Student: The target is the Activator of Hsp90 ATPase-like protein from Rhodobacterales: MTDTKTLTFSRTLAADPDRVATALTNAAARMEWGTPDADMVVLIDGQPDPAPGVREVSTCGPRDNPYVTVHTDWIEITPSRISYAETLIAEGDAFATSLAIFTLTATGARTDLDATILVASFAGEEALAEVEGGWTHTIESLSQYVA

The starting binder is: MFYFLKKFLKELAKEHPDAKAFTEALLEYAKEKGNDDLYEEFKKIAEKYPDPDASKQKIVDDAMKAMLLVRIRANR

Computed backbone of the complex, before any changes:
């Protein structure tokens, strides 16, 4: 059974759009701010520059065994829009995918961030809820990181 | 994606004084849910960590993986 949900987030971030876009795309930045907490890691394997059509492969999970593989397929990388598909894989099975679209609008020295995220779970409603919680945390972490 | 699972497991670990009590609580949780596949995974974890002084954090990490995998298998 496939479960889907569209998430929306709006935040005014205390950084200009360039800094926000860099935080969203730069591998080192994302490994720093992109984990749920200090017990978890995001490890980005092979780091070609983000560009439309490029697949990034990473892992995440506990520090001693980050057992989730993540495919990030970059779609748009412009000054005002970052979009990508993110697919979560464990033991060879894709269990969720998200299409994320971030719109960055300058507002003085700050950025108005609007995120629309279409989530699909292939592992039931509980997995959908986990992915939604992960996106909520991700938006808060980004806000704190760029401030 | 690990947010709610990890929070649940860490709170459960805090409620129990040692690794044995924690793994017994995991087995009771799976039993209360009627989830035989999860019960079997938690049983493997209990067998892997028989020492009451074992790291509860390692048990949390293993239990998170087990809960994810059971969800994946149930929806194949």

Tutor: Every structure and binding outcome here is computed, not measured.

Student: The first candidate is L68V/R76N. Binder L68 rests against target F95, and binder R76 forms a salt bridge with target D93. Which binds more tightly, this or the start?

Tutor: The start, by prediction, so it remains the working design. The valine only grazes target Y67, and the asparagine hardly reaches D93. Losing either the hydrophobic contact or the charge pair could explain it.

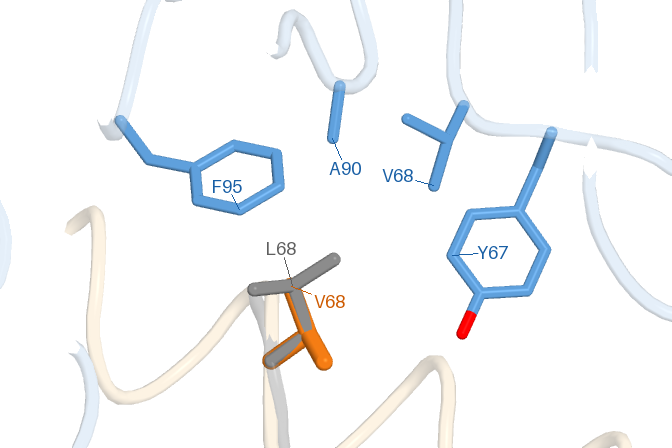
Binder L68V near target Y67, A90 and F95, with the old side chain gray, the new one orange and target residues blue. Each close-up shows one of several predicted models, with close polar atoms joined by dashes; the description keeps to bonds found in a majority of the models.

Student: Binder M64 brushes target M40, P62 and Y67. Does M64E change how sticky the binder is?

Tutor: It is predicted to be less sticky. Glutamate skims only Y67, and binder K65 loses its backbone hydrogen bond there. Negative charge may suit this acidic surface poorly.

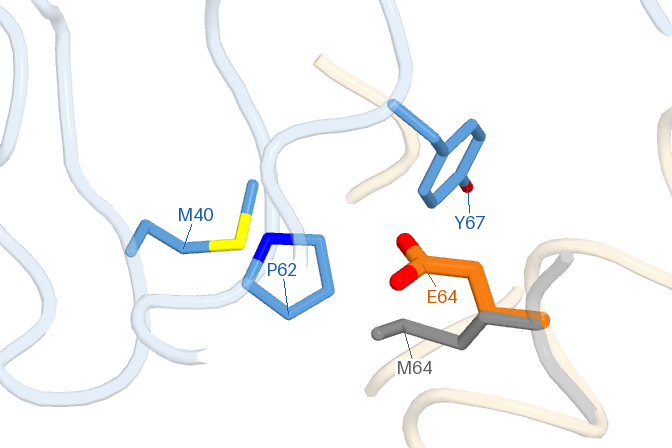
Binder M64E near target M40, P62 and Y67.

Student: M64K/K65F/L68S replaces that methionine and the binder residues lying against target Y67 and F95. Would dropping it mean missing a better binder?

Tutor: No, predicted binding declines sharply. No reliable bound arrangement emerges, so contacts cannot show which substitution is responsible.

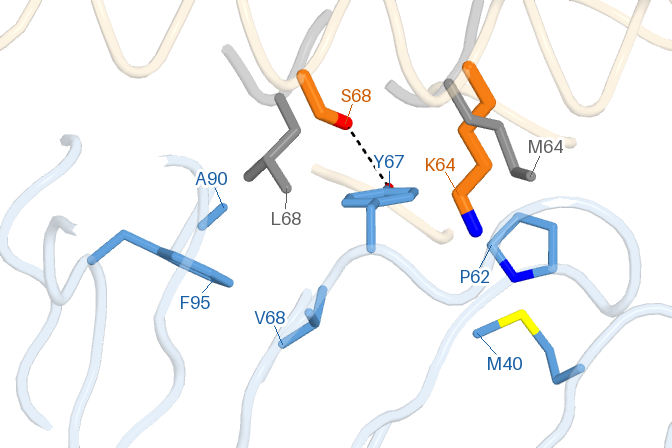
Binder M64K/L68S near target M40, P62, Y67 and F95.

Student: Binder F4 touches target A129, E130 and G133; binder K6 pairs with target D37 and D39; binder L69 touches target E91. Verdict on F4Y/K6Y/L69Y?

Tutor: Beneficial in the predictions, and it becomes the working design. Binder Y6 covers target P36, D37 and M40 and hydrogen-bonds to D37, while the other tyrosines largely preserve the old contacts. A ring with a polar tip may fit that patch better than lysine, though no substitution is isolated.

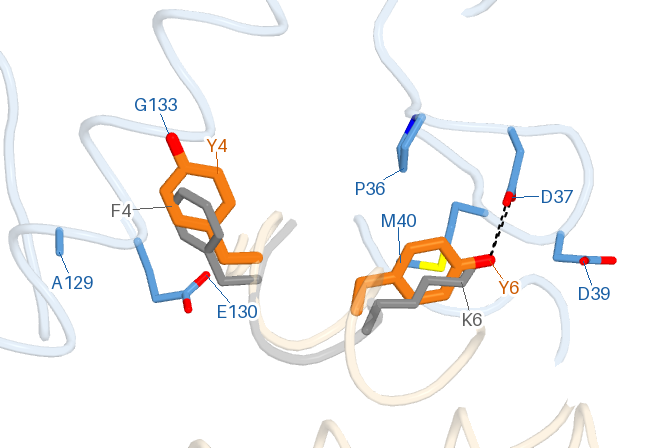
Binder F4Y/K6Y near target P36, D37, M40 and E130.

Student: Binder F2 contacts target F95, A127 and E130; binder R71 pairs with target E126; binder N75 hydrogen-bonds to target A123's backbone. How does F2Y/R71Y/N75I compare in affinity?

Tutor: It is predicted to fall far short, with no dependable placement on the target. Isoleucine cannot make asparagine's side-chain hydrogen bond, but the cause is unresolved.

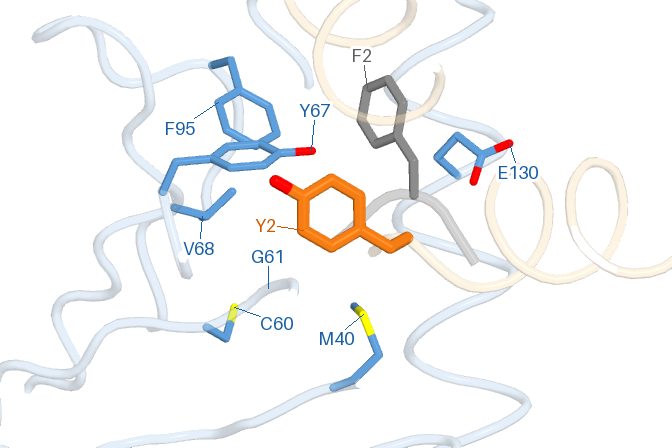
Binder F2Y near target V68, F95 and E130.

Student: Binder K65 lies against target Y67, with a backbone hydrogen bond. Does K65M tighten or loosen binding?

Tutor: Seemingly neither, as modelled, so the working design stays. Methionine keeps both interactions, suggesting the charge is dispensable.

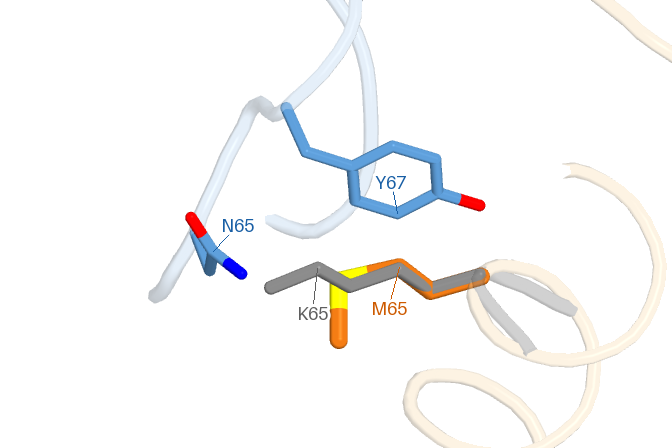
Binder K65M near target N65 and Y67.

Student: Binder M1 touches target C60 and V68, binder Q57 touches target D39, and binder R76 bonds to target D93 and E91's backbone. Which binds more tightly, M1Y/Q57N/R76Y or the working design?

Tutor: The working design, by a wide predicted margin. Binder Y1 takes up target F95 and E130, apparently displacing binder F2. The asparagine has no steady contact, and binder Y76 meets target D93 and F122 without a salt bridge. Any of these could contribute.

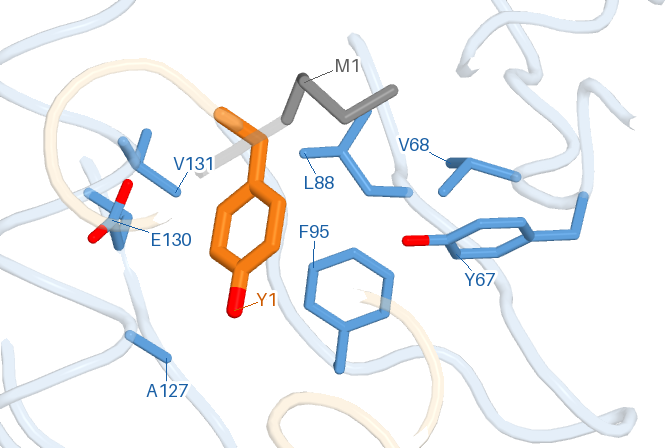
Binder M1Y near target L88, F95 and E130.

Student: R71I/R76F replaces the arginines paired with target E126 and D93. Does stickiness change?

Tutor: The binder is expected to be less sticky. Isoleucine still touches E126, and phenylalanine meets target D93, F95 and F122. Both salt bridges go, as does binder R73's with target E91, and the added packing apparently cannot compensate.

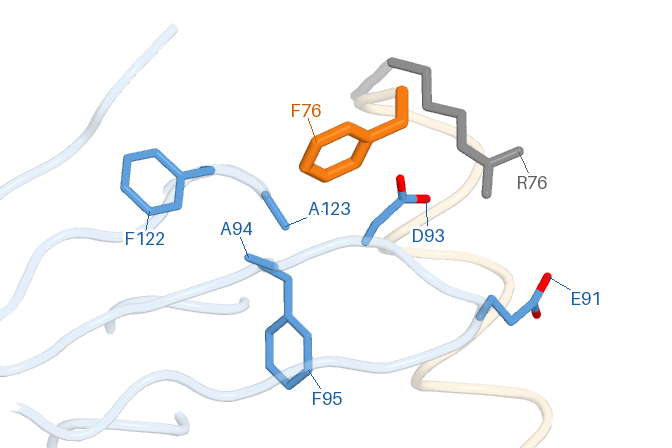
Binder R76F near target D93, F95 and F122.

Student: Binder I72 sits against target A90, D93 and F95, while binder R73 pairs with target E91. Would dropping I72V/R73K mean missing a better binder?

Tutor: No, computed binding declines steeply. Lysine keeps the salt bridge, but valine reaches only F95, and binder R76 loses its hydrogen bond to E91's backbone. The shorter valine is the likelier cause, though it is not tested alone.

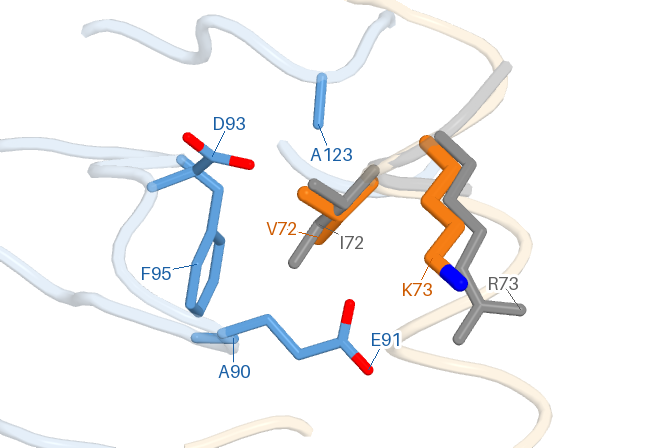
Binder I72V/R73K near target A90, E91, D93 and F95.

Student: Verdict on R71I alone, replacing the arginine paired with target E126?

Tutor: Predicted to be beneficial, so it joins the working design. Isoleucine stays against E126 without the salt bridge, and binder L68 gains target A90, so perhaps this helix settles more favorably. That also implicates R76F in the earlier pair's decline.

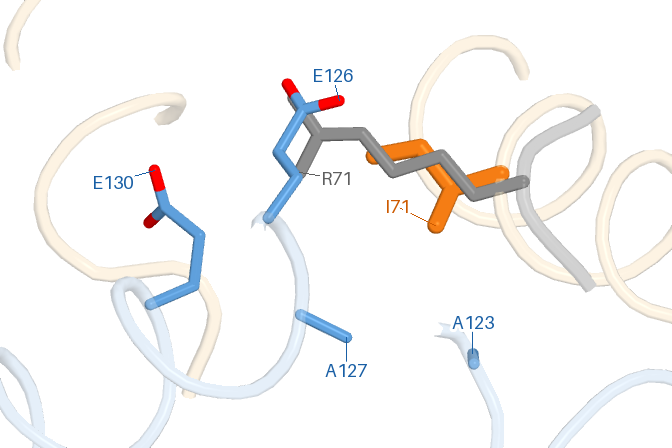
Binder R71I near target A123, E126 and E130.

Student: Binder Y69 and R73 both touch target E91, the arginine with a salt bridge. How does Y69T/R73M compare in affinity?

Tutor: It closely matches the working design in the predictions and is not adopted. Both new residues touch E91, and threonine adds a hydrogen bond that may offset the lost charge pair.

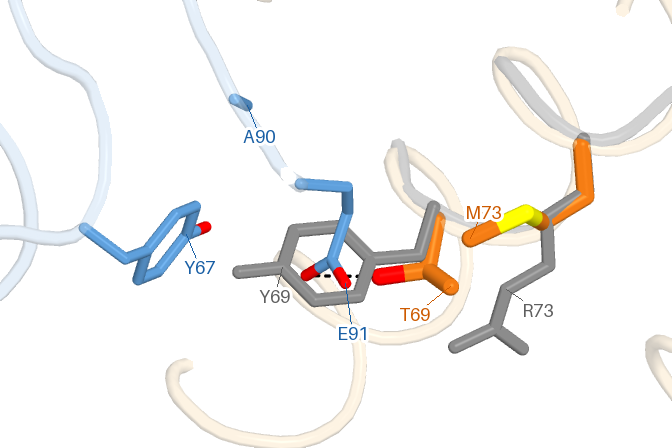
Binder Y69T/R73M near target A90 and E91.

Student: Binder F2 contacts target F95, A127 and E130, binder K65 holds target Y67, and binder L68 touches target Y67, A90 and F95. Does F2I/K65R/L68F tighten or loosen binding?

Tutor: It loosens it greatly, as modelled. Binder I2 only grazes E130, and arginine touches Y67 without the backbone hydrogen bond. Binder F68 keeps A90 and F95, but binder I72 loses target A90 and D93, possibly through crowding by the new ring.

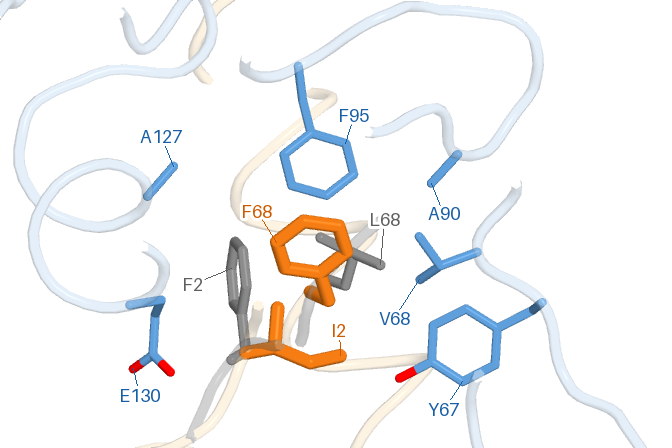
Binder F2I/L68F near target A90, F95 and E130.

Student: Binder Y6 covers target P36, D37 and M40, hydrogen-bonding to D37. Which binds more tightly, Y6F or the working design?

Tutor: The working design, by prediction. Phenylalanine still touches D37 and M40 but loses P36 and the hydrogen bond, and binder K10 loses its salt bridge with D37. Only the hydroxyl differs, so it probably helps organize this patch.

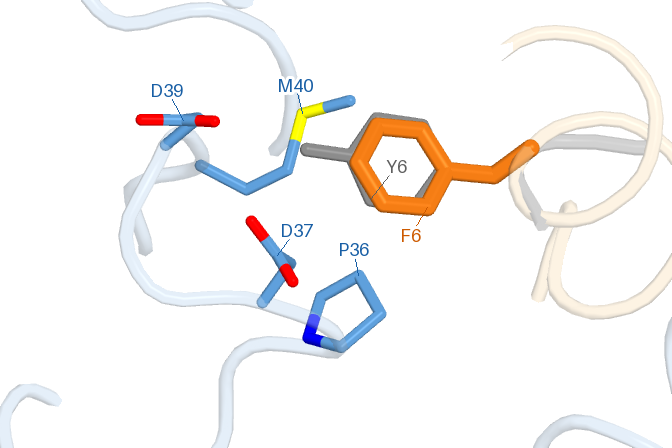
Binder Y6F near target P36, D37 and M40.

Student: Binder Y4 lies on target E130 and G133, while binder R73 and R76 pair with target E91, R76 also with D93. Does Y4W/R73M/R76H change stickiness?

Tutor: The binder is predicted to be much less sticky. Tryptophan preserves the tyrosine's contacts, but methionine and histidine scarcely reach the target. Since R73M is tolerated alongside Y69T, losing R76, or both arginines together, is the likelier explanation.

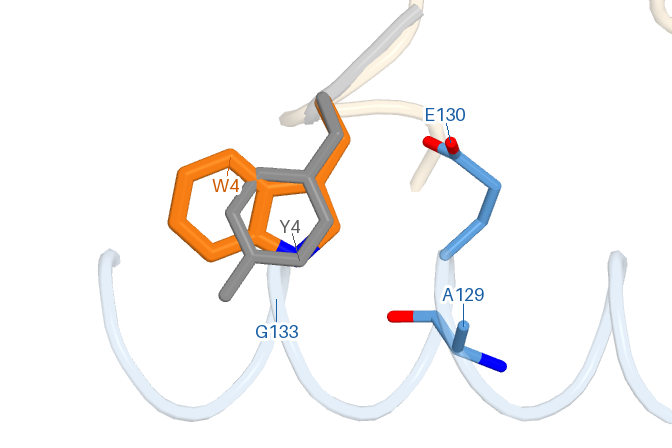
Binder Y4W near target A129, E130 and G133.

Student: Y4F/H16N/Y69L restores the original residues facing target E130 and E91, and changes a loop histidine with no steady target contact. Would dropping it mean missing a better binder?

Tutor: No, predicted binding declines. The restored residues keep similar contacts and the asparagine makes no lasting ones, so local contacts explain little. Indirect losses, including binder K10's bridge to target D37, may matter.

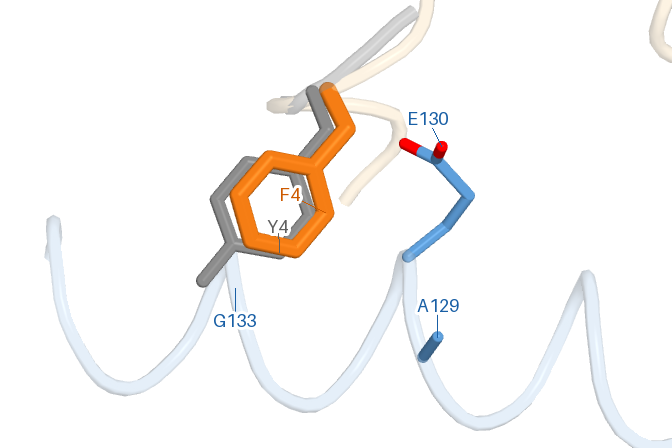
Binder Y4F near target A129, E130 and G133.

Student: Verdict on Y4H, changing only the ring against target E130 and G133?

Tutor: Neutral in the predictions, so tyrosine stays. Histidine keeps both contacts and the backbone hydrogen bond to E130, which seems indifferent to the ring's identity.

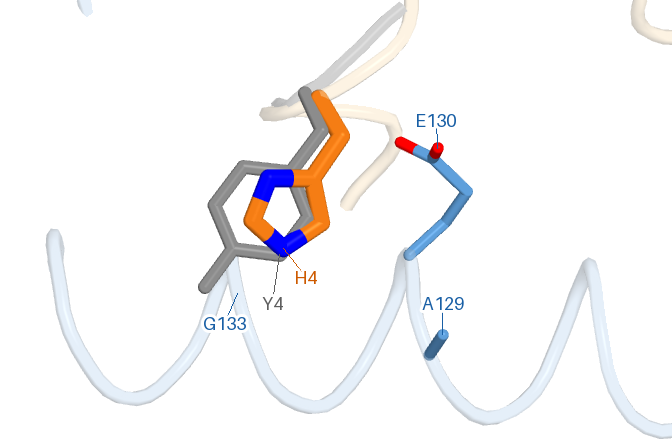
Binder Y4H near target A129, E130 and G133.

Student: Binder F2 and L68 both touch target F95, among other neighbors. How does F2I/L68V compare in affinity?

Tutor: It is computed to match the working design closely and is not adopted. Isoleucine holds target F95 and E130, and valine touches target Y67. Smaller hydrophobic residues evidently can serve here, casting suspicion on their partner substitutions in earlier candidates.

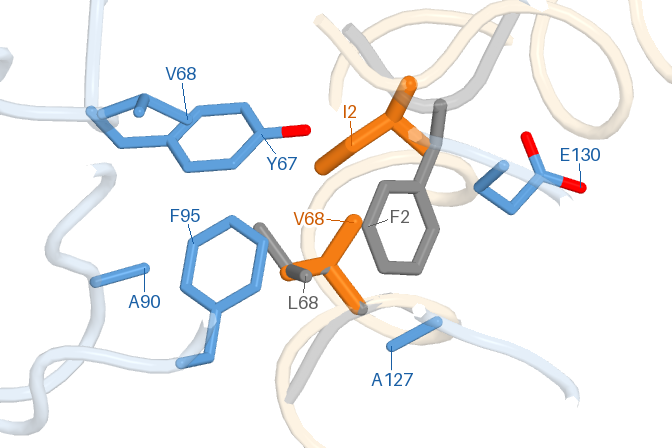
Binder F2I/L68V near target Y67, F95 and E130.

Student: Binder M64 now just brushes target Y67, which binder K65 contacts with a backbone hydrogen bond. Does M64Q/K65M tighten or loosen binding?

Tutor: It tightens it, as modelled, and becomes the working design. Glutamine fits against target M40, P62 and Y67 and hydrogen-bonds to Y67. Methionine stays against Y67 without the backbone bond. K65M alone is neutral in an earlier design, so glutamine plausibly drives the gain, though the two may cooperate.

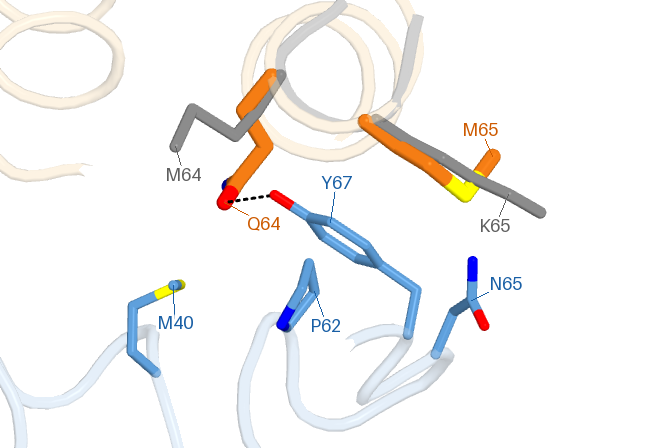
Binder M64Q/K65M near target M40, P62 and Y67.

Student: Binder M1 lightly touches target G34, L88, E130, V131 and G134. Which binds more tightly, M1R or the working design?

Tutor: Neither; the predictions look equivalent, so methionine stays. Arginine pairs with target E86 and rests on L88, but binder Y3 loses its backbone hydrogen bond to E130, perhaps cancelling the benefit.

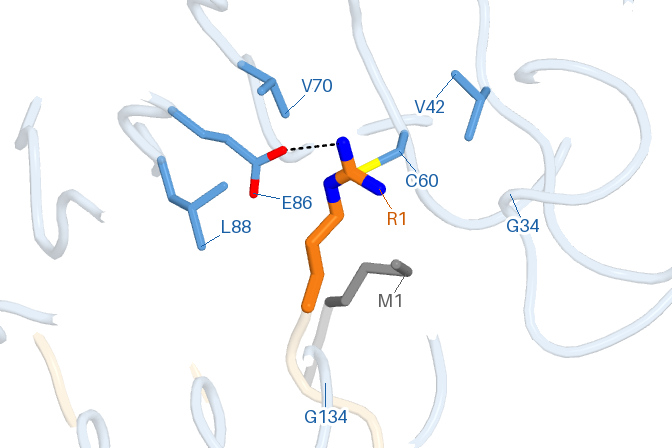
Binder M1R near target E86 and L88.

Student: Which design is best overall?

Tutor: The one carrying F4Y/K6Y/M64Q/K65M/L69Y/R71I, with a confidently modelled interface and far better predicted binding than the start: MFYYLYKFLKELAKEHPDAKAFTEALLEYAKEKGNDDLYEEFKKIAEKYPDPDASKQKIVDDAQMAMLYVIIRANR

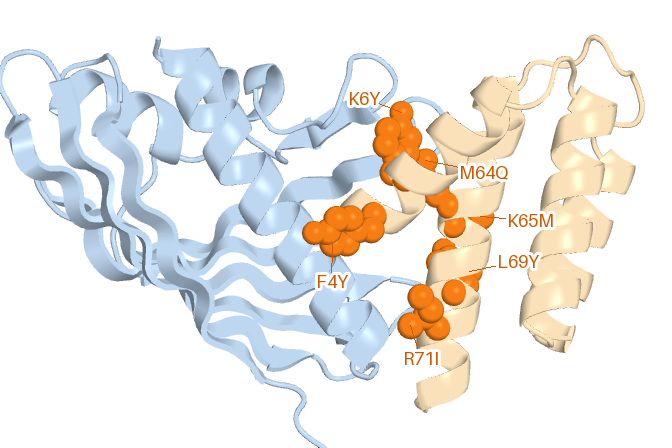
The final complex, with the target pale blue, the binder pale orange and side chains that differ from the start as orange spheres.

Student: What does this target want from a binder?

Tutor: The predictions favor close packing supported by well-placed hydrogen bonds. In the binder's first helix, they favor backbone bonds from positions 3 to 5 to target E130, tyrosine or histidine at 4, and tyrosine at 6 bonding to target D37. Binder positions 2, 68 and 72 suit hydrophobic side chains around target F95.

In the binder's fourth helix, they favor glutamine at 64 with methionine at 65 against target Y67, and isoleucine over arginine at 71. The terminal arginine, binder R76, appears worth keeping for target E91 and D93, so each salt bridge needs judging separately.

They disfavor glutamate at binder position 64 and removing the hydroxyl at 6. Less certainly, because those substitutions come in combinations, they also disfavor replacing R76, shortening I72 or putting a bulky ring at 68.